Target, a response regulator receiver domain-containing protein from Desulfonauticus: MIISTILIVDDEKDYLSALAERLELRGYLCLKSINGEQAIKIIKEKKPDLVLLDLKMPGISGIEVLKWIYENHPNLPVFIITGHGSTKEKELCLELGAKEYLNKPVDFQKLLQKIRELE

Starting design, an 88-residue minibinder: SSERLRRAQELERELKVKIAPLIAQLKALRARIFYYRRKKKAAGGGGEAERSARIIAELTAAYDAVATKYFVLMELRFRAIDEIRELQ

A model of the two together, with the target as the first chain:
């Protein structure tokens, strides 16, 4: 599998932009979404190769987005990136097909390693 | 309590002040990286392209160092914001 386009979903714009920039410096094309509703629209229209998904967002939650991906795009890898996950939330995310579950602040080298493991 | 709320609000404000110059540094480094990327592309190859590539590598390392500090401070700021929301 080749990972070229990454969708990053997080409701904090500066955080989202900084993470996207780090990945773009490594040769990825980043799509950015500030909420779950926009994320679903982008997935349908742009078909990214990977989704980096925050769980805690206003509106529909990251778990709801993950469930939608699991049901509609089961081959789309999703990494969960969150600062507030419980053991129960982690277990549910993995059950719903999340490929990785990473705590904030994300170790960027670990993130890159996990992306390369998909390839 | 009102003292916990006041401390959390003060911390959030202090972190915001510390984060602002890091955002400015990241934007400035990004602009320089894009400049040398365009310069490298325009050169097409050879010594100027190789020099631009070395400068891009140096700027990327600087970007990563600032970004690492930025992400740590932002996580602390998010925790302070969450505490404020809990106490309000």
């Amino acid at each position: 599998m080749i990972i070229s386009t990454i969708l990053i979903v997080d409701d904090e714009k500066d955080y989202l932009s900084a993470l996207a920039e780090r990945l773009e410096l490594r040769g990825y094309l980043c799509l950015k979404s500030i909420n779950g509703e926009q994320a679903i629209k982008i997935i349908k229209e742009k078909k990214p190769d990977l989704v980096l998904l925050d769980l805690k967002m206003p509106g529909i939650s990251g778990i709801e987005v993950l469930k939608w991906i699991y049901e509609n795009h089961p081959n789309l890898p999703v990494f969960i990136i969150t600062g507030h996950g419980s053991t129960k939330e982690k277990e549910l995310c993995l059950e719903l097909g999340a490929k990785e579950y990473l705590n904030k602040p994300v170790d960027f080298q670990k993130l890159l390693q996990k992306i390369r493991e998909l390839e | 309590s009102s003292e916990r709320l006041r401390r959390a609000q003060e911390l959030e404000r202090e972190l915001k002040v510390k984060i602002a110059p890091l955002i400015a540094q990241l934007k400035a480094l990004r602009a320089r990286i894009f400049y040398y990327r365009r310069k490298k592309k325009a050169a097409g190859g050879g010594g100027e392209a190789e020099r631009s590539a070395r400068i891009i590598a140096e700027l990327t390392a600087a970007y990563d160092a600032v970004a690492t500090k930025y992400f740590v401070l932002m996580e602390l700021r998010f925790r302070a914001i969450d505490e404020i929301r809990e106490l309000q």

The site centers on a helical stretch of the target that exposes hydrophobic surface at Tyr15, Ala18, Leu19 and Leu25, among charged Asp14, Glu21, Arg22 and Arg26. Neighboring loops add Asp11, Glu12, Gly83, Lys104 and Pro105. The binder meets this surface with two helices, the second making most of the contacts. Every structure and every effect on binding here is a computational call from a predicted interface, with nothing measured.

## Trial 1: F34Y and Y63R

The binder's Phe34, in helix 1, has no consistent contact with the target, while Tyr63, in helix 2, rests against the target's Glu21, Arg22 and Leu25. With both replaced, the design is expected to be a weaker binder, and the starting design remains the running best. The variant cannot be placed reliably on the target. Losing the ring at 63 and putting a positive charge beside the target's Arg22 is a plausible cause, though F34Y may contribute.

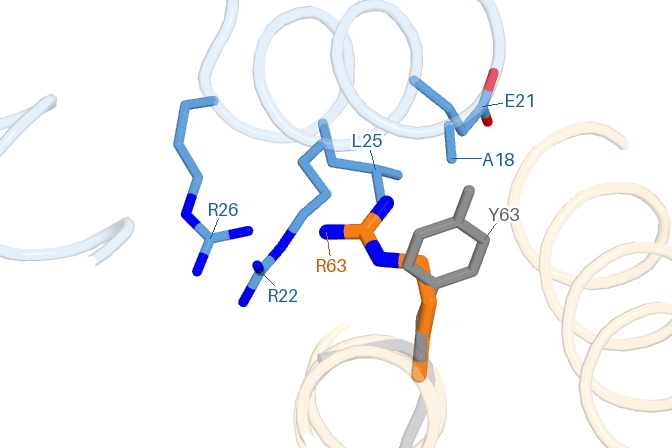
Y63R, laid onto the earlier pose, near the target's Glu21, Arg22 and Leu25, with the old side chain gray, the new one orange and target residues blue. Here and below, any dashes link polar atoms that lie close in one sampled model; only those that persist from model to model count as bonds in the text.

## Trial 2: R85A

Arg85 lies near the end of the binder's helix 2 and makes no lasting contact with the target. The alanine variant is expected to be a stronger binder and becomes the running best. Ala85 does not engage the target either, so the contacts leave the gain unexplained.

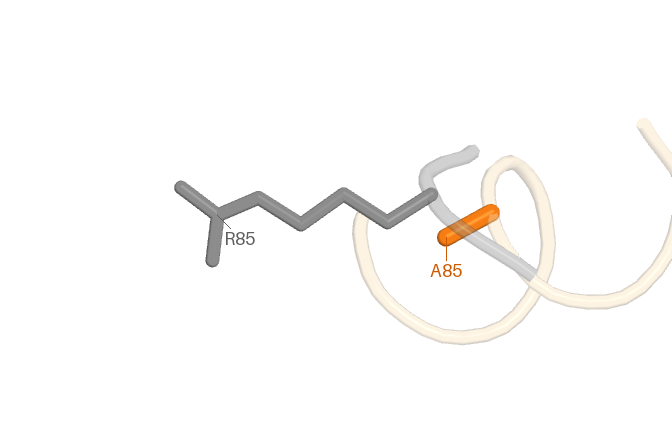
R85A, with no target residue close enough to draw.

## Trial 3: I23E, Y63E and F71V

In the binder, Ile23 of helix 1 touches the target's Asp14, and Tyr63 covers the target's Glu21, Arg22 and Leu25. Phe71, in helix 2, lies on the target's Tyr15, Ala18 and Leu19. A much weaker binder is expected from these mutations, which are dropped. No dependable binding mode emerges. Both glutamates would land near acidic target residues, and valine would cover less hydrophobic surface than a ring, so any of the three could be responsible.

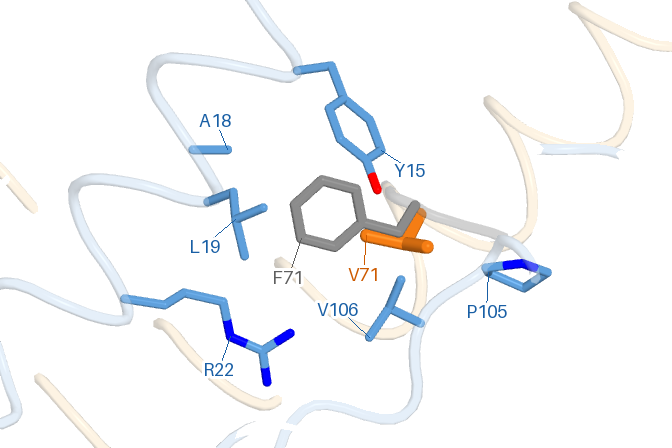
F71V, laid onto the earlier pose, near the target's Tyr15, Ala18 and Leu19.

## Trial 4: F71L and E75V

This pair replaces the binder's Phe71, on the hydrophobic patch around the target's Tyr15, and Glu75, which leans on the target's Lys104 and Pro105 one turn along. The variant is expected to be a far weaker binder and is set aside. Its placement is uncertain. Leucine may fit the patch less well than a flat ring, and valine removes a negative charge near the target's lysine while favoring a helix less.

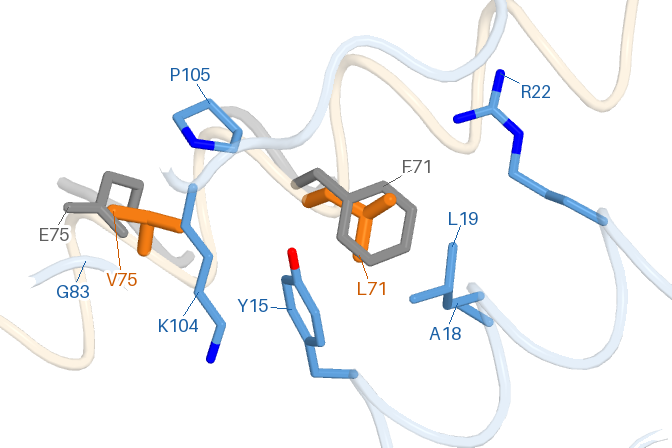
F71L and E75V, with the target's Tyr15, Ala18, Leu19, Lys104 and Pro105.

## Trial 5: I33M and R37T

Both positions are in the binder's helix 1, where Ile33 sits against the target's Leu25 and Arg37 only grazes the target's Glu24 and Leu25. The expectation is a much weaker binder, so neither mutation is kept. There is no reliable structure of the complex to inspect. Flexible methionine may hold the leucine less firmly, or threonine may lack the reach and charge that suit this edge of the site.

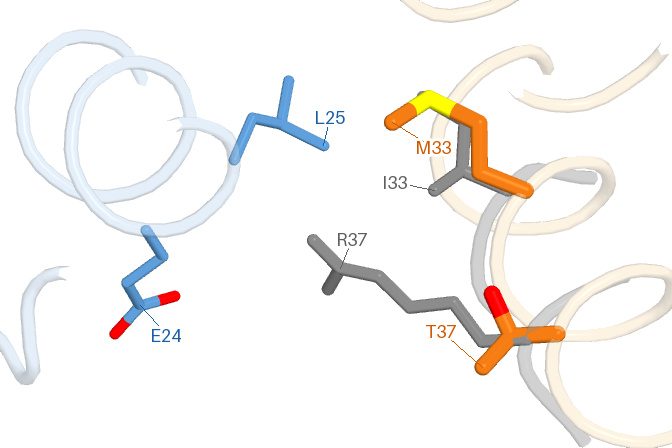
I33M and R37T beside the target's Glu24 and Leu25.

## Trial 6: D64W and F71Y

The binder's Asp64, in helix 2, forms salt bridges with the target's Arg22 and Arg26, and Phe71 covers the target's Tyr15, Ala18 and Leu19. This variant is expected to be a far weaker binder, leaving the running best unchanged. It finds no convincing position on the target. Tryptophan cannot form those salt bridges, and the tyrosine hydroxyl may be poorly accommodated on a nonpolar patch.

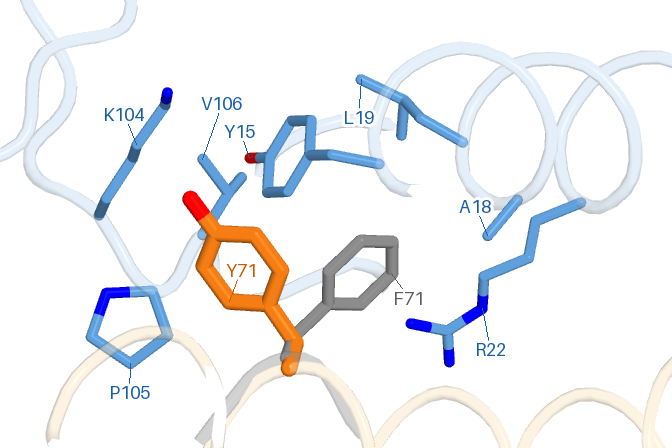
F71Y, laid onto the earlier pose, near the target's Tyr15, Ala18 and Leu19.

## Trial 7: R30Y and F71E

Arg30 of the binder's helix 1 lies against the target's Glu21, and Phe71 occupies the patch around the target's Tyr15. Together the mutations are expected to give a much weaker binder and are discarded. How the variant would dock is unclear. Putting a carboxylate on hydrophobic surface is likely costly, and the bulk of tyrosine at 30 may add to the problem.

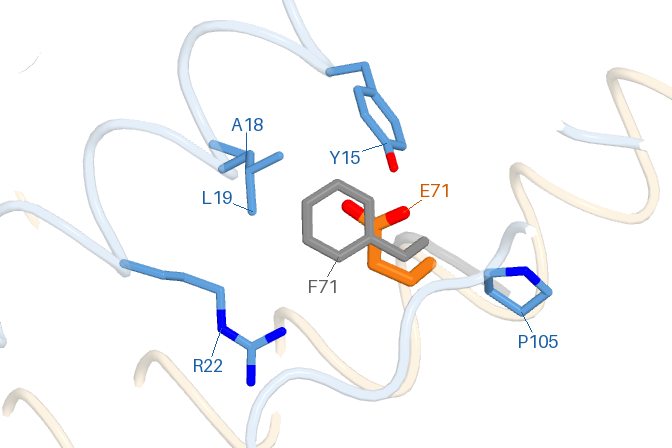
F71E, laid onto the earlier pose, near the target's Tyr15, Ala18 and Leu19.

## Trial 8: F34R and F78R

The binder's Phe34 makes no consistent target contact, while Phe78, late in helix 2, rests on the target's Glu12. With arginine at both, the design is expected to be a far stronger binder and takes over as the running best.

The binder's Arg34 forms a salt bridge with the target's Glu21, and Arg78 touches the target's Gly83 and hydrogen bonds to its backbone. A salt bridge from the binder's Asp82 to the target's Lys56 is lost. Long, positive side chains probably suit these acidic margins better than nonpolar rings, though the credit cannot be divided between the two.

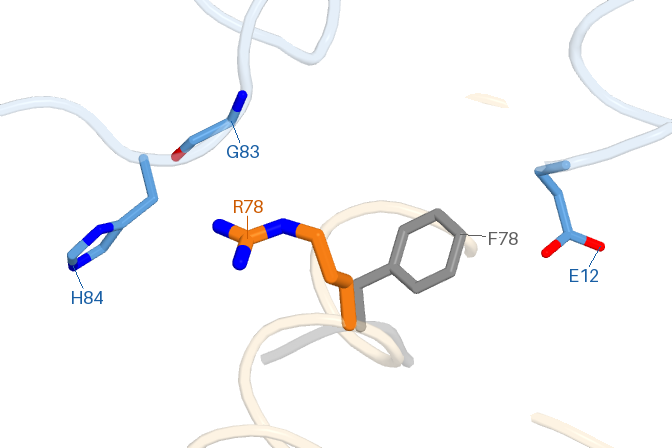
F78R with the target's Glu12, Gly83 and His84.

## Trial 9: R30M, T60I and Y70F

The binder's Arg30 touches the target's Glu21, and Thr60, in helix 2, touches the target's Leu25. Further along that helix, Tyr70 lies on the target's Asp14, Tyr15 and Ala18 and hydrogen bonds to the Tyr15 backbone. A stronger binder is expected, and all three mutations join the running best.

Met30 now reaches the target's Leu25 as well as Glu21, Ile60 stays on Leu25, and Phe70 keeps the ring contacts without the hydrogen bond. The binder's Arg37 gains a hydrogen bond to the target's Leu25 backbone and Tyr63 gains one to the target's Glu21, while Arg34 loses its salt bridge. A more hydrophobic enclosure for Leu25 is a likely reason, but no single mutation is isolated.

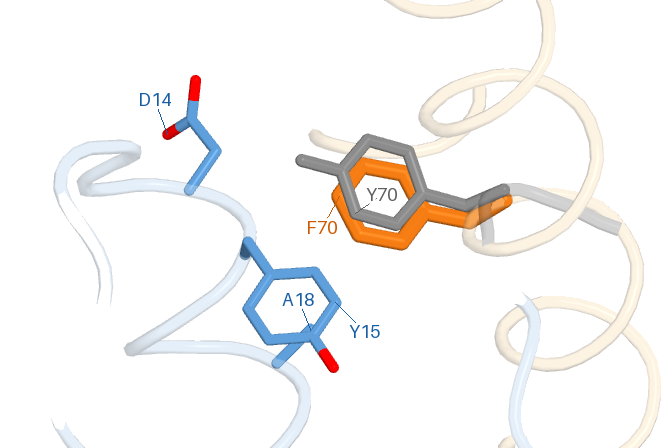
Y70F with the target's Asp14, Tyr15 and Ala18.

## Trial 10: A67W and R78V

Ala67, midway along the binder's helix 2, sits against the target's Arg22. In the current running best, Arg78 forms salt bridges with the target's Asp11 and Glu12. The double mutant is expected to be a much weaker binder and is not kept.

Trp67 touches the target's Ala18, Leu19 and Arg22 and hydrogen bonds to the Ala18 backbone, but Val78 has no lasting contact. The binder's Ile60 leaves the target's Leu25, and Met74 leaves the target's Tyr15. The large ring may wedge the helices apart, on top of the loss of charge pairing at 78.

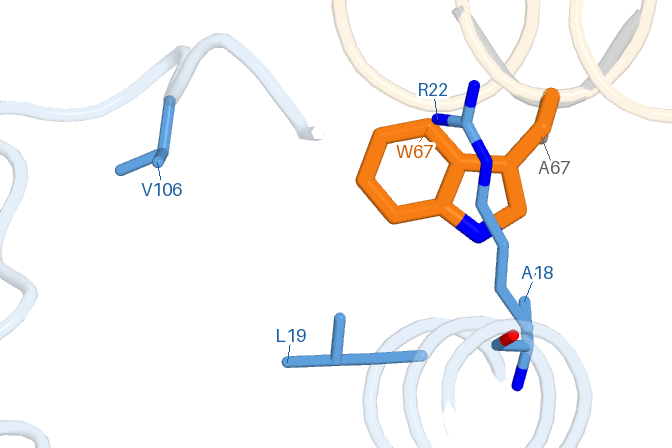
A67W with the target's Ala18, Leu19 and Arg22.

## Trial 11: I33L, I60M and F71R

The binder's Ile33 and Ile60 both contact the target's Leu25, and Phe71 lies on the target's Tyr15, Ala18 and Leu19. What results is expected to be a far weaker binder, so the running best stands. No trustworthy arrangement of the complex appears. Charged arginine on the hydrophobic patch seems the harshest change, although reshaping both partners of Leu25 could also matter.

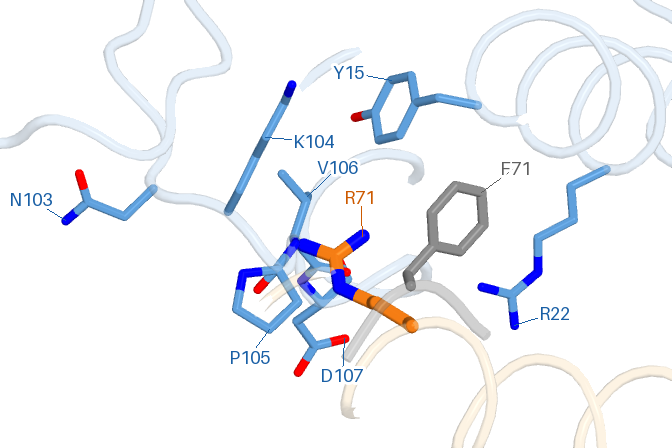
F71R, laid onto the earlier pose, near the target's Tyr15, Arg22 and Pro105.

## Trial 12: A67Y

Only the binder's Ala67, against the target's Arg22, changes here. This mutation alone is expected to make a much weaker binder, and alanine stays.

Tyr67 spreads over the target's Ala18, Leu19 and Arg22, and the binder's Phe71 picks up the target's Lys104 and Pro105. However, the binder's Ile60 and Tyr63 both come off the target's Leu25, and Asp64 loses a backbone hydrogen bond with the target's Arg22. As with tryptophan, bulk at 67 appears to buy local contacts by displacing the rest of the helix.

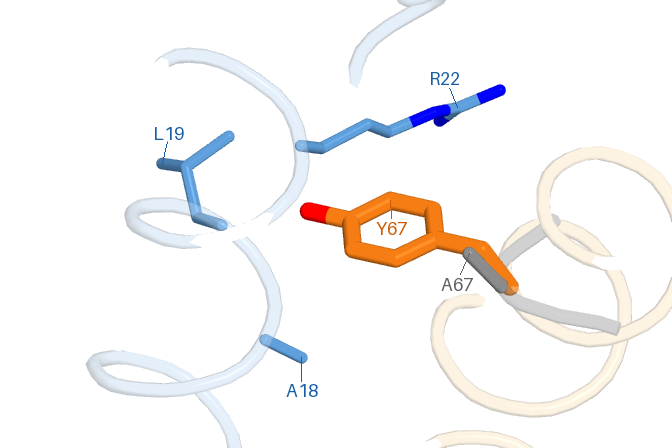
A67Y with the target's Ala18, Leu19 and Arg22.

## Trial 13: F70L and F71E

The binder's Phe70 covers the target's Asp14, Tyr15 and Ala18, and adjacent Phe71 covers the target's Tyr15, Ala18 and Leu19. Replacing both is expected to yield a weaker binder, and the pair is dropped.

Leu70 only brushes the target's Ala18. Glu71 keeps the target's Tyr15 but trades Ala18 and Leu19 for Pro105 and Val106, hydrogen bonding to the Val106 backbone. That polar bond probably does not make up for uncovering the hydrophobic patch.

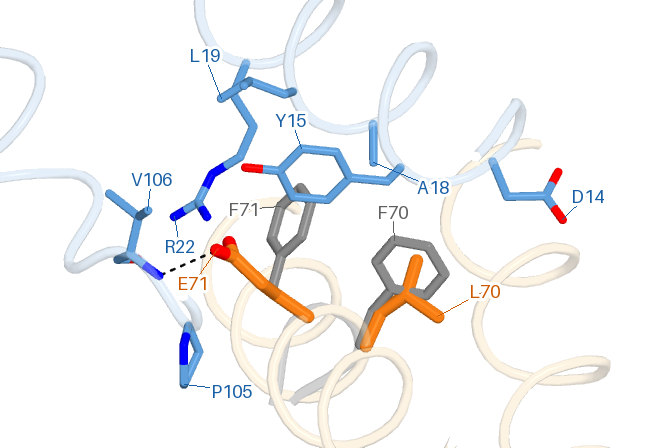
F70L and F71E with the target's Tyr15, Ala18, Leu19, Pro105 and Val106.

## Trial 14: L26A, Y63D and F71M

Leu26 of the binder's helix 1 just reaches the target's Ala18. Tyr63 hydrogen bonds to the target's Glu21 and rests on Arg22 and Leu25, while Phe71 lies on the target's Tyr15, Ala18 and Leu19. This combination is expected to be a far weaker binder and goes no further.

Ala26 loses touch with the target, and Asp63 scarcely reaches the target's Arg22 and Leu25, whereas Met71 retains the same three partners. The contacts point most toward position 63, where aspartate is short and brings negative charge near the target's Glu21, but the other mutations may share the cost.

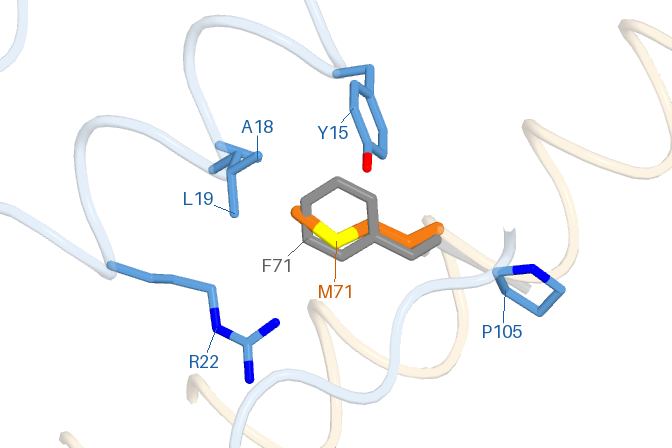
F71M with the target's Tyr15, Ala18 and Leu19.

## Trial 15: D64Q and F70W

The binder's Asp64 pairs with the target's Arg22 and Arg26, and Phe70 lies on the target's Asp14, Tyr15 and Ala18. A much weaker binder is expected, and the running best is unchanged.

Gln64 hydrogen bonds to the target's Arg22 and touches the target's Phe108, but both salt bridges are gone. Trp70 keeps the same partners, while the binder's Ile23 loses the target's Asp14. Neutral hydrogen bonds probably substitute poorly for charge pairing, and the larger ring may also nudge helix 1 away.

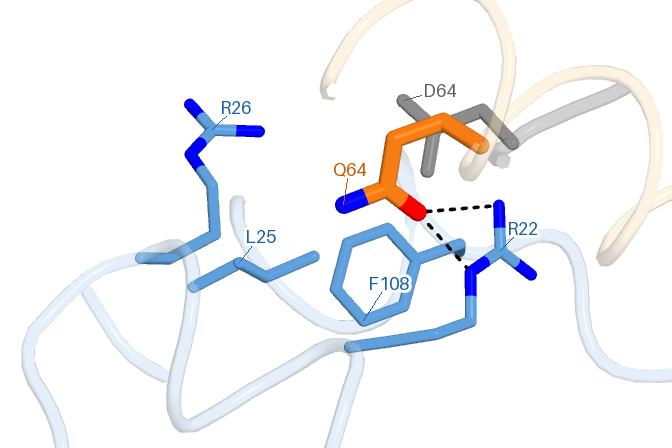
D64Q with the target's Arg22, Arg26 and Phe108.

## Trial 16: Y63F and R79K

The binder's Tyr63 hydrogen bonds to the target's Glu21 and rests on Arg22 and Leu25. Arg79, in helix 2, only skims the target's Gly83 and Lys104. The variant is expected to be about as strong a binder as the running best, which stays in place.

Phe63 lies against the same three target residues without the hydrogen bond, and Lys79 still skims the target's Gly83. New hydrogen bonds join the binder's Thr68 and Asp82 to the target's Arg22 and His84, respectively. The ring at 63 seems to matter more than its hydroxyl.

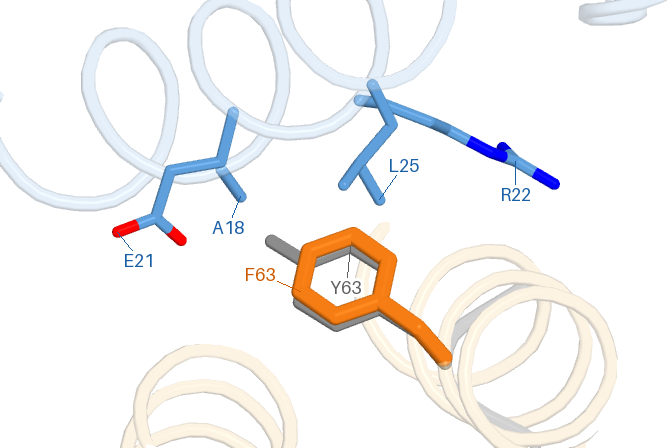
Y63F with the target's Glu21, Arg22 and Leu25.

## The final design and what the target favors

The best design overall comes from trial 9 and carries R30M, F34R, T60I, Y70F, F78R and R85A. It has a confidently predicted interface and is expected to be a far stronger binder than the starting design.

Final sequence: SSERLRRAQELERELKVKIAPLIAQLKALMARIRYYRRKKKAAGGGGEAERSARIIAELIAAYDAVATKFFVLMELRRRAIDEIAELQ

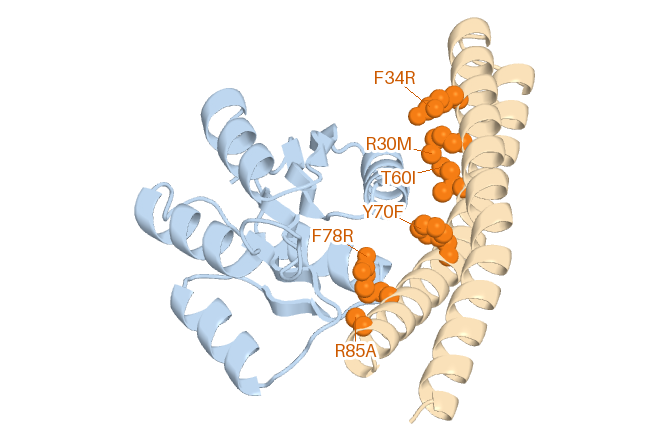
The final complex, with the target pale blue, the binder pale orange and side chains that differ from the start as orange spheres.

The predictions favor phenylalanines at binder positions 70 and 71, over the target's Tyr15 and Ala18, with 71 also covering Leu19. Every variant replacing Phe71 is expected to be a weaker binder, though each carries other mutations too. Around the target's Leu25, they favor a hydrophobic group of Met30, Ile33 and Ile60, plus a tyrosine or phenylalanine ring at 63.

The favored charges complement the target: the binder's Asp64 faces the target's Arg22 and Arg26, and Arg78 faces the target's Asp11 and Glu12. Arg34 arrives alongside Arg78, but its salt bridge does not persist, so its role is less certain.

Binder position 67 is predicted to need a small side chain, as a large ring there adds contacts yet appears to unseat the helix. The predictions also argue against charged residues at 63 or 71, and against giving up the charges at 64 and 78.